Researcher: How does an antibody grip a β-sheet surface where nonpolar side chains and backbone groups lie beside charged residues? The target is the iron-sulfur cluster assembly protein CyaY from a Betaproteobacteria bacterium.

Its sequence is: MPKSVAPMIEESAFIALTDRVLDTIGAALDASESDLDWSENDGVLTIECADGSRIIVNRHMPNRELWVAAKSGGFHFRAEGGAWRDTKSGEELATALERLLQTQGGVVVHLPPLPVGKST

The starting antibody Fv is: VH: QVQLVQSGAEVKKPGSSVKVSCKASGYTFVIYNMEWVRQAPGQGLEWMGIIKFVSARTDYNQRFKGRVTITADESTSTAYMELSSLRSEDTAVYYCARELIQYPDGLRLWGQGTLVTVSS VL: DIVMTQTPLSLSVTPGQPASISCRSSQSLVNSDGDTLLHWYLQKPGQSPQLLIYEASNRFSGVPDRFSGSGSGTDFTLKISRVEAEDVGVYYCMQTLQLPYTFGQGTKLEIK

Here is the predicted structure of the unmutated complex.
């Protein structure tokens, strides 16, 4: 018997949670004075940057993660300890996205706290 | 269900061009890089180039001296590789393969390959 | 270009015996994050290549645990603890540290 395997969140609950995260990000982009176009479909949020590049946030069901792709690299986030944390660096997801929006998107966007589950 | 399906075999004359297609299905096309690799009969693998959708860039192996063009149609989830000024040495099986956009962690999904035969 | 050199170029193994394949790069494959960008593929007869090991030592999903990778810097090894008939084919190492990406020449594994 494996000793310490944390239960994975159920698929439907993970979809609902990550849909709320992506919706929160989209709403923050709309509320900003930035003119970046974005779209969301099937757990994939795509942000179009002025230079033709993209910042992409997508749901990764097998690992129960949110993945971010940008010019500077790819990042994987897991909901742990009340925050979405980069699995390599520990950086918080909203912080990472604000950084990427500035460095790649050329815009300053404030992201509100992102949903992490039963208590955000 | 996740797959890369390539166009059929081709027979070409020296000096002509070939355009091989690679249709992706079962996943969101732009969240993976697409690469092209060829293999001459009885020989090893040779990397040809990459299209990166997040950065909106293509990069090529300079051994081909500008004879390779990699493009994509995102509306049909199809990547293309065109090789011009064909020579008999270009006889090979041509593969498309996808790589994680988050990190260059190897080619995790490959097409079935397309045989291109160049003969007079 | 980074040159990838595999040894041996072919080997013949009795079923159930171990096999070992070496890959050497012309420069270190460690990037600024400390990751080793060296990967191993198997191409079975008549098939497309398939990923076995990524980042020197991580088994890809579905790959049997008899396959293991090791090494760092410029010297890498793929080991098969007990060779099975289904392991026949050509093994390639690949670097993704810098463009152009490059492969080793391949190592053909046969059952004798």
């Amino acid at each position: 018997m494996p000793k310490s395997v944390a239960p994975m969140i159920e698929e439907s609950a993970f979809i609902a949670l990550t849909d709320r995260v992506l919706d929160t990000i989209g709403a923050a982009l709309d509320a900003s004075e930035s003119d970046l176009d974005w779209s969301e479909n099937d757990g994939v949020l795509t942000i179009e940057c002025a230079d033709g590049s993209r910042i992409i946030v997508n749901r990764h069901m097998p690992n129960r993660e949110l993945w971010v792709a940008a010019k500077s690299g790819g990042f994987h986030f897991r909901a742990e300890g009340g925050a979405w944390r980069d699995t390599k660096s520990g950086e918080e997801l909203a912080t990472a996205l604000e950084r990427l929006l500035q460095t790649q998107g050329g815009v300053v966007v404030h992201l509100p706290p992102l949903p992490v589950g039963k208590s955000t | 269900q996740v797959q890369l399906v390539q166009s059929g075999a081709e027979v070409k004359k020296p000096g002509s061009s070939v355009k091989v297609s690679c249709k992706a299905s079962g996943y969101t096309f732009v969240i993976y890089n697409m690469e092209w690799v060829r293999q001459a009969p009885g020989q090893g693998l040779e990397w040809m180039g990459i299209i990166k959708f997040v950065s909106a860039r293509t990069d090529y192996n300079q051994r081909f001296k500008g004879r390779v063009t990699i493009t994509a149609d995102e509306s049909t989830s199809t990547a293309y590789m065109e090789l011009s000024s064909l020579r008999s040495e270009d006889t090979a099986v041509y593969y498309c393969a996808r790589e994680l956009i988050q990190y260059p962690d190897g080619l995790r999904l490959w097409g079935q390959g397309t045989l291109v035969t160049v003969s007079s | 270009d980074i040159v990838m050199t595999q040894t041996p170029l072919s080997l013949s193994v009795t079923p159930g015996q171990p096999a070992s394949i070496s890959c050497r790069s012309s420069q270190s494959l460690v990037n600024s994050d400390g990751d080793t960008l060296l990967h191993w593929y198997l191409q079975k007869p008549g098939q497309s290549p398939q990923l076995l090991i990524y980042e020197a030592s991580n088994r890809f999903s579905g790959v049997p645990d008899r396959f293991s990778g090791s090494g760092s810097g410029t010297d890498f090894t793929l080991k098969i603890s007990r060779v099975e008939a289904e392991d026949v084919g050509v093994y390639y190492c690949m670097q993704t540290l810098q463009l152009p990406y490059t492969f080793g020449q391949g190592t053909k594994l046969e059952i004798k």

Modeller: It has to cover the nonpolar surface while leaving polar groups a partner or access to water. All structures and binding outcomes here are computed, not measured. Binder residues carry HC or LC, for heavy or light chain, and all others belong to the target. Numbering runs sequentially along each chain, not by an antibody scheme.

Researcher: HC Phe53 grazes Arg54, while HC Val54 forms a backbone hydrogen bond with Arg54 and rests against Ile56, Ala69 and Ala70. Is binding enhanced by HC Phe53Tyr with HC Val54Gln?

Modeller: No, predicted binding is greatly diminished, and the starting design stays the parent. No reliable pose emerges. Glutamine may be too long and polar for that nonpolar patch, but the two effects cannot be separated.

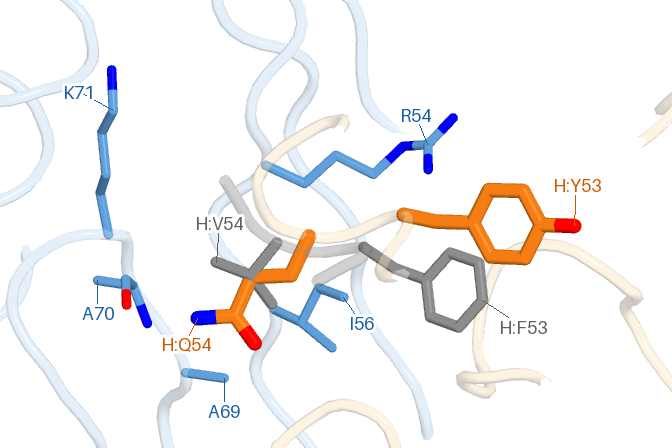
HC Phe53Tyr and HC Val54Gln, with old side chains gray, new ones orange, and target residues including Arg54, Ile56 and Ala69 blue. Dashes in these pictures mark polar contacts in a single prediction; some don't hold up in repeat predictions, and the text doesn't count them.

Researcher: HC Ile31, in CDR-H1, lies against Val44 and Ile56. True or false: HC Ile31Tyr would cost some binding.

Modeller: True, a large loss is predicted. The complex has no dependable arrangement, so I can only infer that the bulky ring fits poorly against those aliphatic side chains.

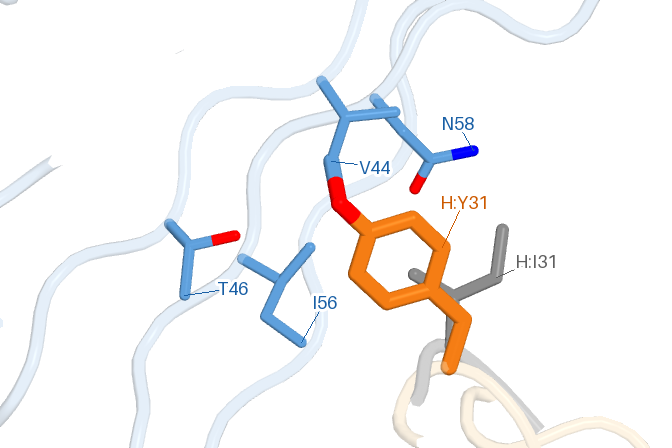
HC Ile31Tyr beside target Val44, Thr46, Ile56 and Asn58.

Researcher: Does HC Val54Ser alone, at the contact with Ile56, Ala69 and Ala70, raise, lower or preserve binding?

Modeller: It lowers predicted binding and leaves the pose uncertain. Serine is small enough to fit, so lost nonpolar contact and the cost of burying a hydroxyl are likelier causes than crowding.

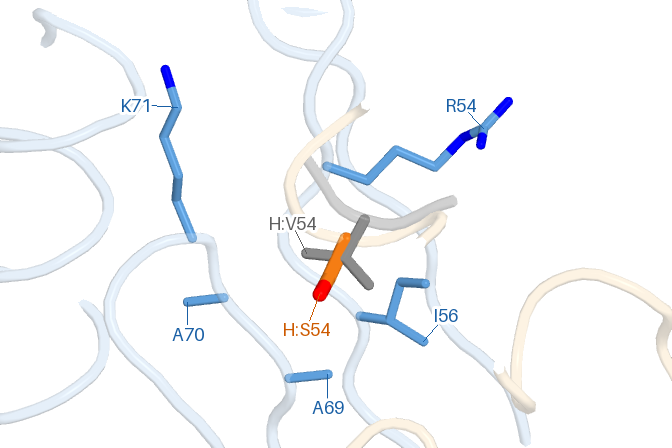
HC Val54Ser near target Arg54, Ile56, Ala69 and Ala70.

Researcher: Next to that valine, HC Ser55 brushes Ser53 and Lys71. Does HC Val54Tyr with HC Ser55Asp compromise recognition?

Modeller: Yes, modelled recognition is severely compromised, with no trustworthy pose. Tyrosine could crowd the patch and disrupt the backbone pairing, or aspartate could be costly to strip of water. Either may be responsible.

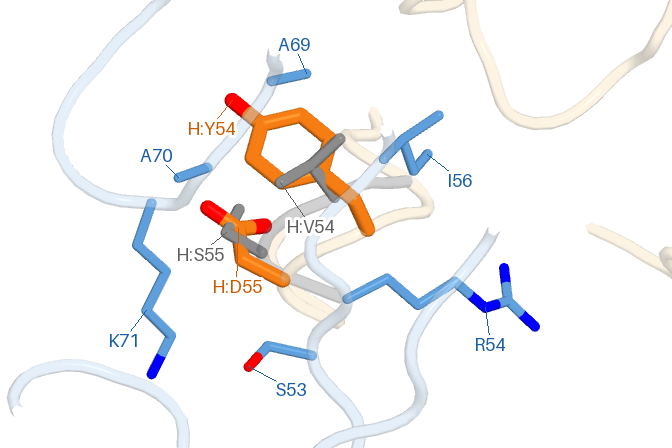
HC Val54Tyr and HC Ser55Asp with target Ser53, Arg54, Ile56 and Lys71.

Researcher: Is HC Ser55Ala, at that same light contact with Ser53 and Lys71, bad news for binding?

Modeller: No, predicted binding rises, and this design becomes the parent. The alanine settles against Lys71. Its methyl group probably suits the hydrocarbon stem of lysine better than a hydroxyl does.

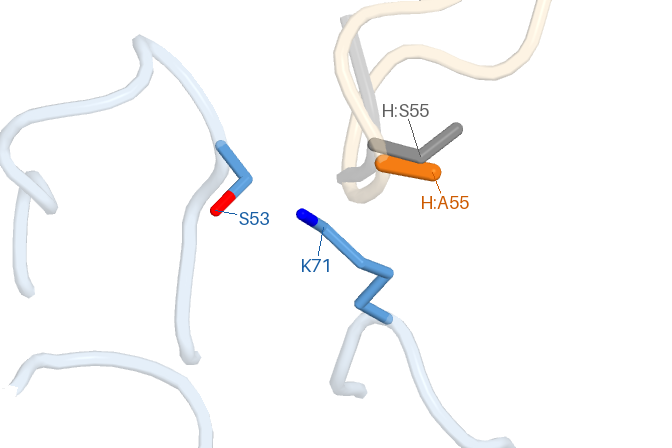
HC Ser55Ala beside target Ser53 and Lys71.

Researcher: HC Ala56 skims Gly52 and Ser53, and HC Tyr103 leans on Trp67 and His76. Is binding enhanced by HC Ala56Tyr with HC Tyr103Thr?

Modeller: No, it is essentially unaltered in the prediction, so neither is kept. The new tyrosine covers Asp51, Gly52 and Ser53, while the threonine has no lasting contact. HC Thr28 also meets Val44, and HC Phe53 gains a backbone hydrogen bond to Arg54. Gains and losses may cancel.

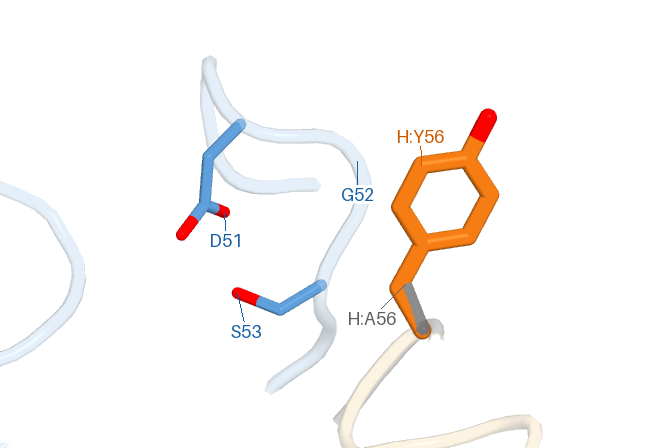
HC Ala56Tyr with target Asp51, Gly52 and Ser53.

Researcher: LC Asp35 forms a salt bridge with Lys88. True or false: LC Asp35Gly would cost some binding.

Modeller: False; computed binding is retained, and the parent stays as it is. The bridge disappears, as does the contact of HC Tyr103 with His76. Water may compete so well for these charges that pairing them adds little.

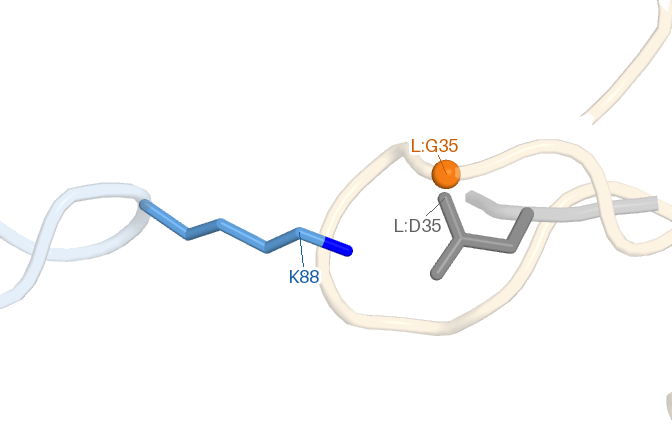
LC Asp35Gly near target Lys88.

Researcher: HC Val30 only just reaches Arg54 and Ile56. Does HC Val30Asn raise, lower or preserve binding?

Modeller: It sharply lowers predicted binding, and no convincing complex forms. Such slight contacts do not explain the loss. Perhaps valine helps hold CDR-H1 in shape.

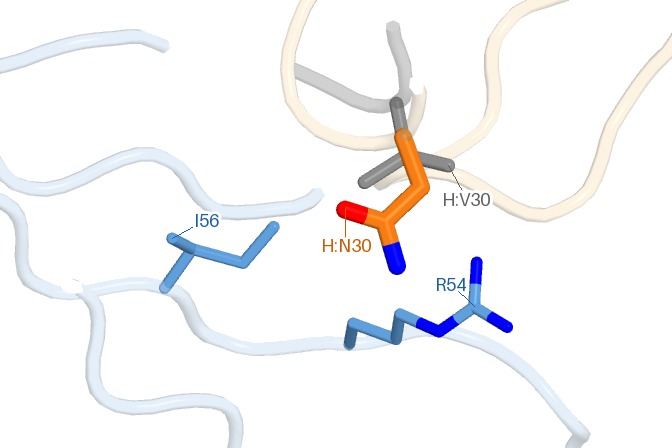
HC Val30Asn beside target Arg54 and Ile56.

Researcher: In this parent, HC Ile31 rests on Ile56. Does HC Ile31Arg compromise recognition?

Modeller: Yes, predicted recognition is badly compromised. Arginine meets Asn58 instead of Ile56. HC Phe53 gains a backbone hydrogen bond to Arg54, but HC Tyr103 leaves His76. As with tyrosine at this position, a larger, more polar side chain seems a poor match for Ile56.

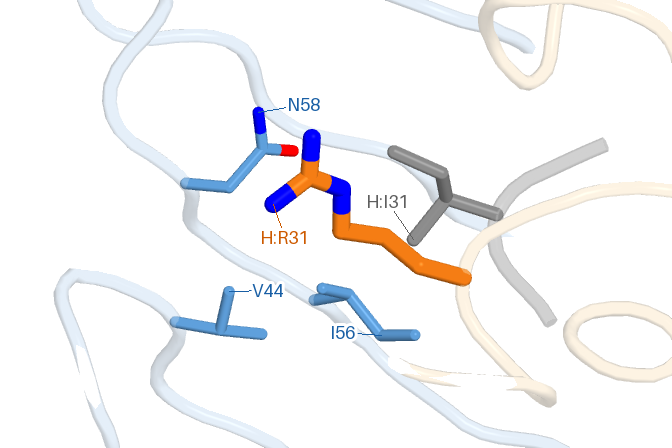
HC Ile31Arg with target Val44, Ile56 and Asn58.

Researcher: With HC Ile31 on Ile56 and HC Ile101 on Ala69, is combining HC Ile31Leu and HC Ile101Tyr bad news?

Modeller: No, modelled binding rises, and both enter the parent. Leucine keeps the Ile56 contact. Tyrosine spreads over Trp67, Ala69, Gly74 and His76, hydrogen bonding to Asn58 and the Ala69 backbone, while HC Tyr103 loses His76. The broader coverage may help, but so may leucine's shape, and neither is isolated.

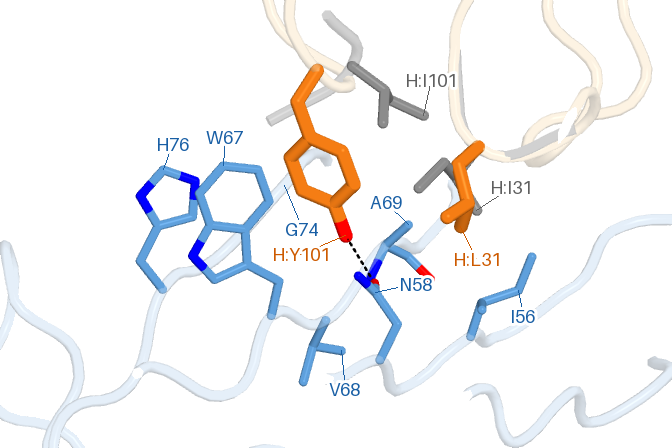
HC Ile31Leu and HC Ile101Tyr among target Ile56, Asn58, Trp67, Ala69 and His76.

Researcher: HC Arg57 has no persistent contact with the target. Is binding enhanced by HC Arg57Glu?

Modeller: Yes, predicted binding is enhanced, and the replacement is carried forward. Glutamate makes only glancing contact with Lys71. The likely reason is electrostatic: near a lysine, exchanging positive charge for negative can help without a salt bridge.

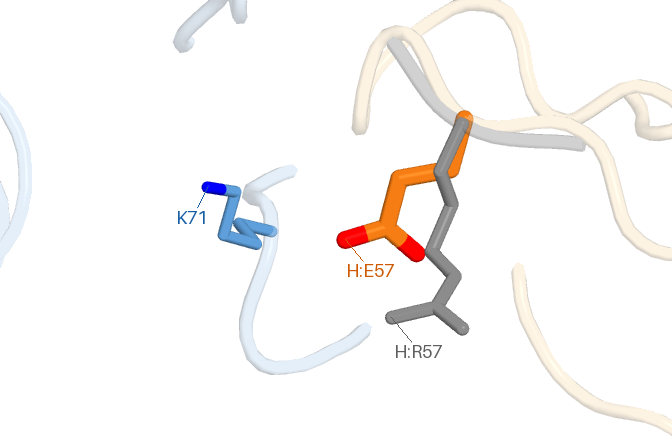
HC Arg57Glu near target Lys71.

Researcher: HC Val54 now sits on Ala69 and Ala70, still paired with the Arg54 backbone. True or false: HC Val54Thr would cost some binding.

Modeller: True, and the computed loss is large, so valine stays. Threonine keeps the backbone bond and touches Ile56 and Ala69, and HC Tyr101 makes a hydrogen bond to Asn58 that this parent lacks. Those contacts hardly explain the drop. Since threonine nearly matches valine in shape, I suspect the penalty comes from placing a hydroxyl in nonpolar surroundings.

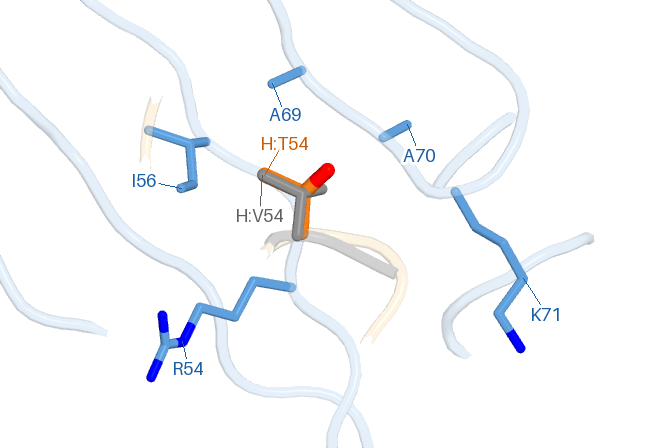
HC Val54Thr with target Arg54, Ile56, Ala69 and Ala70.

Researcher: HC Tyr101 covers Trp67, Val68, Ala69, Gly74 and His76, and hydrogen bonds to the backbones of Val68 and Ala69. HC Arg108 has no stable target contact. Does HC Tyr101Ile with HC Arg108Asp raise, lower or preserve binding?

Modeller: It raises predicted binding, giving a new parent. The restored isoleucine merely brushes Ala69 and Gly74, and aspartate finds no steady partner on the target. HC Phe53 gains a backbone hydrogen bond to Arg54, HC Val54 meets Ile56 and HC Ala56 meets Gly52, while HC Leu31 leaves Asn58 and HC Ala55 leaves Lys71. The charge reversal or a reseated CDR-H2 may contribute. Neither replacement can be credited alone, but the tyrosine's extensive contacts appear dispensable here.

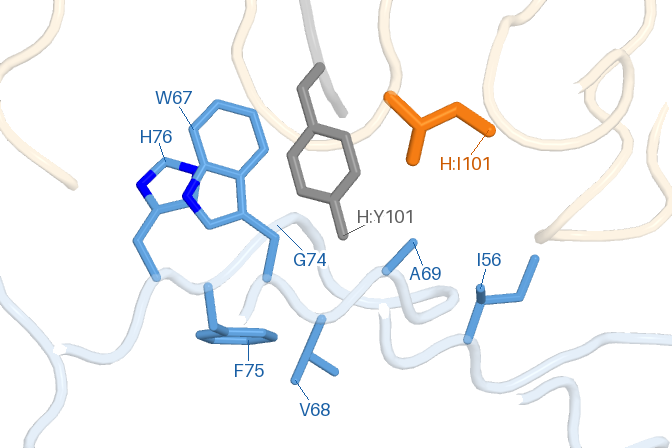
HC Tyr101Ile among target Trp67, Val68, Ala69, Gly74 and His76.

Researcher: HC Ala56 rests on Gly52, while LC Tyr54, in the framework, makes no consistent target contact. Does HC Ala56Gln with LC Tyr54Glu compromise recognition?

Modeller: Yes, modelled recognition is compromised, and both are dropped. Glutamine hydrogen bonds to the Gly52 backbone and lies against Gly52 and Arg54, while glutamate remains unengaged. HC Leu31 regains Asn58, but HC Gln102 loses Val68. The LC replacement might disturb CDR-H3 indirectly, though either change could be at fault.

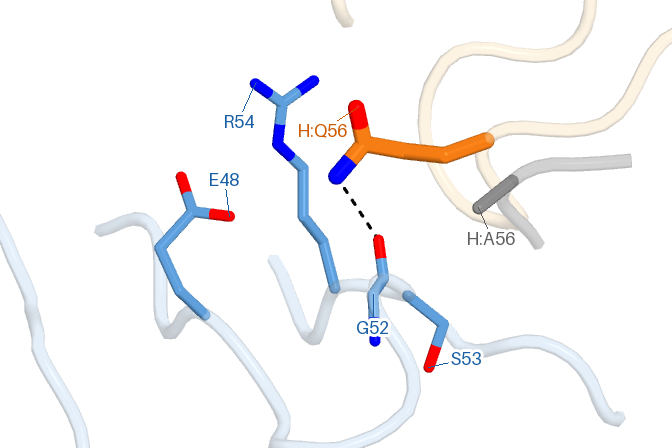
HC Ala56Gln beside target Glu48, Gly52, Ser53 and Arg54.

Researcher: HC Thr28 grazes Val44. Is HC Thr28Asn bad news for binding?

Modeller: No, the prediction is neutral, and the parent keeps threonine. Asparagine touches Val44 just as lightly, and HC Ala55 returns to Lys71. This position is probably peripheral enough to accept either small polar residue.

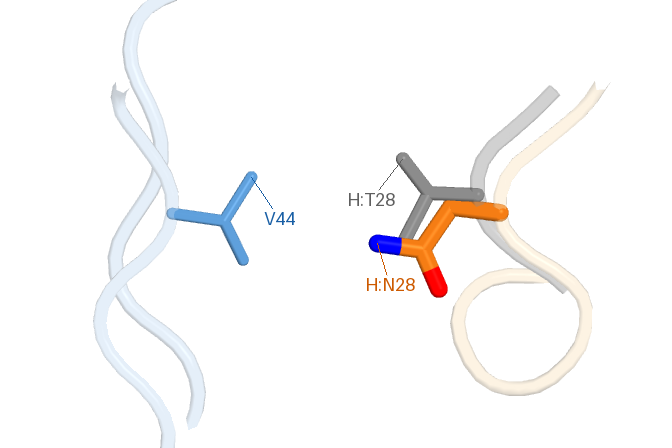
HC Thr28Asn near target Val44.

Researcher: HC Gln102 hydrogen bonds to Asn58, contacts Trp67, Val68, Ala69 and Gly74, and has a backbone hydrogen bond to His76. Is binding enhanced by HC Gln102Leu?

Modeller: No, predicted binding is greatly diminished. Leucine keeps the His76 bond and most of the packing, but loses Asn58 and Val68. HC Val54 also leaves Ile56, while HC Ala55 gains Lys71. The glutamine amide probably satisfies Asn58 in a way no hydrocarbon can.

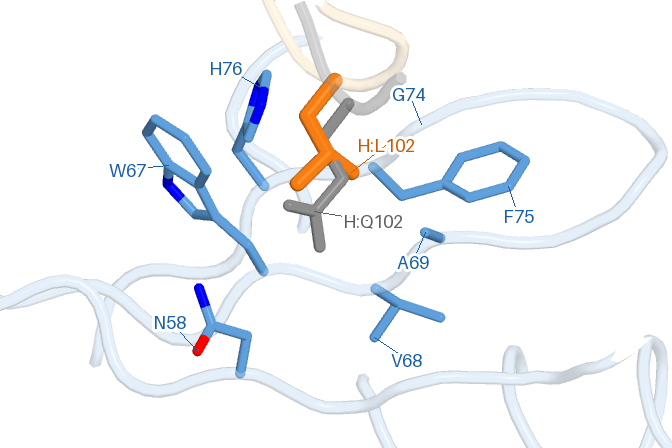
HC Gln102Leu among target Asn58, Trp67, Val68, Ala69 and His76.

Researcher: Which design comes out best overall?

Modeller: The current parent, which carries HC Ile31Leu, HC Ser55Ala, HC Arg57Glu and HC Arg108Asp. It is predicted to bind far better than the start, with a confidently modelled interface.

Its sequence is: VH: QVQLVQSGAEVKKPGSSVKVSCKASGYTFVLYNMEWVRQAPGQGLEWMGIIKFVAAETDYNQRFKGRVTITADESTSTAYMELSSLRSEDTAVYYCARELIQYPDGLDLWGQGTLVTVSS VL: DIVMTQTPLSLSVTPGQPASISCRSSQSLVNSDGDTLLHWYLQKPGQSPQLLIYEASNRFSGVPDRFSGSGSGTDFTLKISRVEAEDVGVYYCMQTLQLPYTFGQGTKLEIK

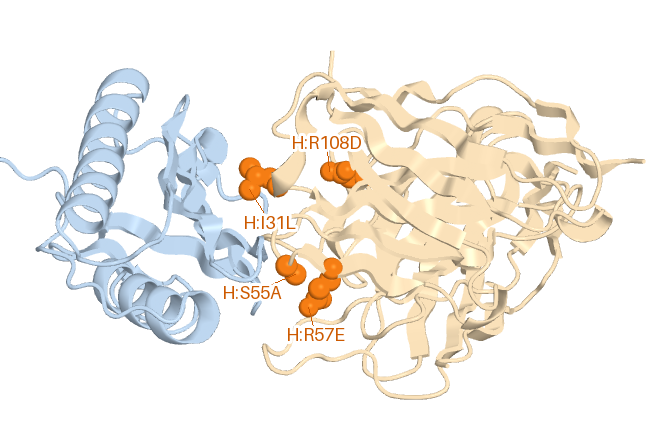
The whole final complex, with the target pale blue, the binder pale orange and side chains that differ from the start as orange spheres.

Researcher: So what does this target want from a binder?

Modeller: The predictions favor compact nonpolar side chains on the sheet, with well-placed hydrogen bonds. HC Val54 covers Ile56, Ala69 and Ala70 and, like HC Phe53, makes a backbone hydrogen bond with Arg54. An aliphatic residue such as HC Leu31 suits Ile56, and small HC Ala55 is preferred to serine. In CDR-H3, HC Gln102 supplies an amide for Asn58 while lying across Trp67 and its neighbors, and HC Tyr103 meets His76.

The predictions also lean toward acidic residues over arginine, clearly for HC Glu57 and tentatively for HC Asp108. Salt bridges join HC Glu74 to Arg54 and LC Asp35 to Lys88, though the latter appears optional. The changes to avoid are polar replacements for HC Val54, even one of the same shape, asparagine for HC Val30, tyrosine or arginine at HC position 31, and leucine for HC Gln102.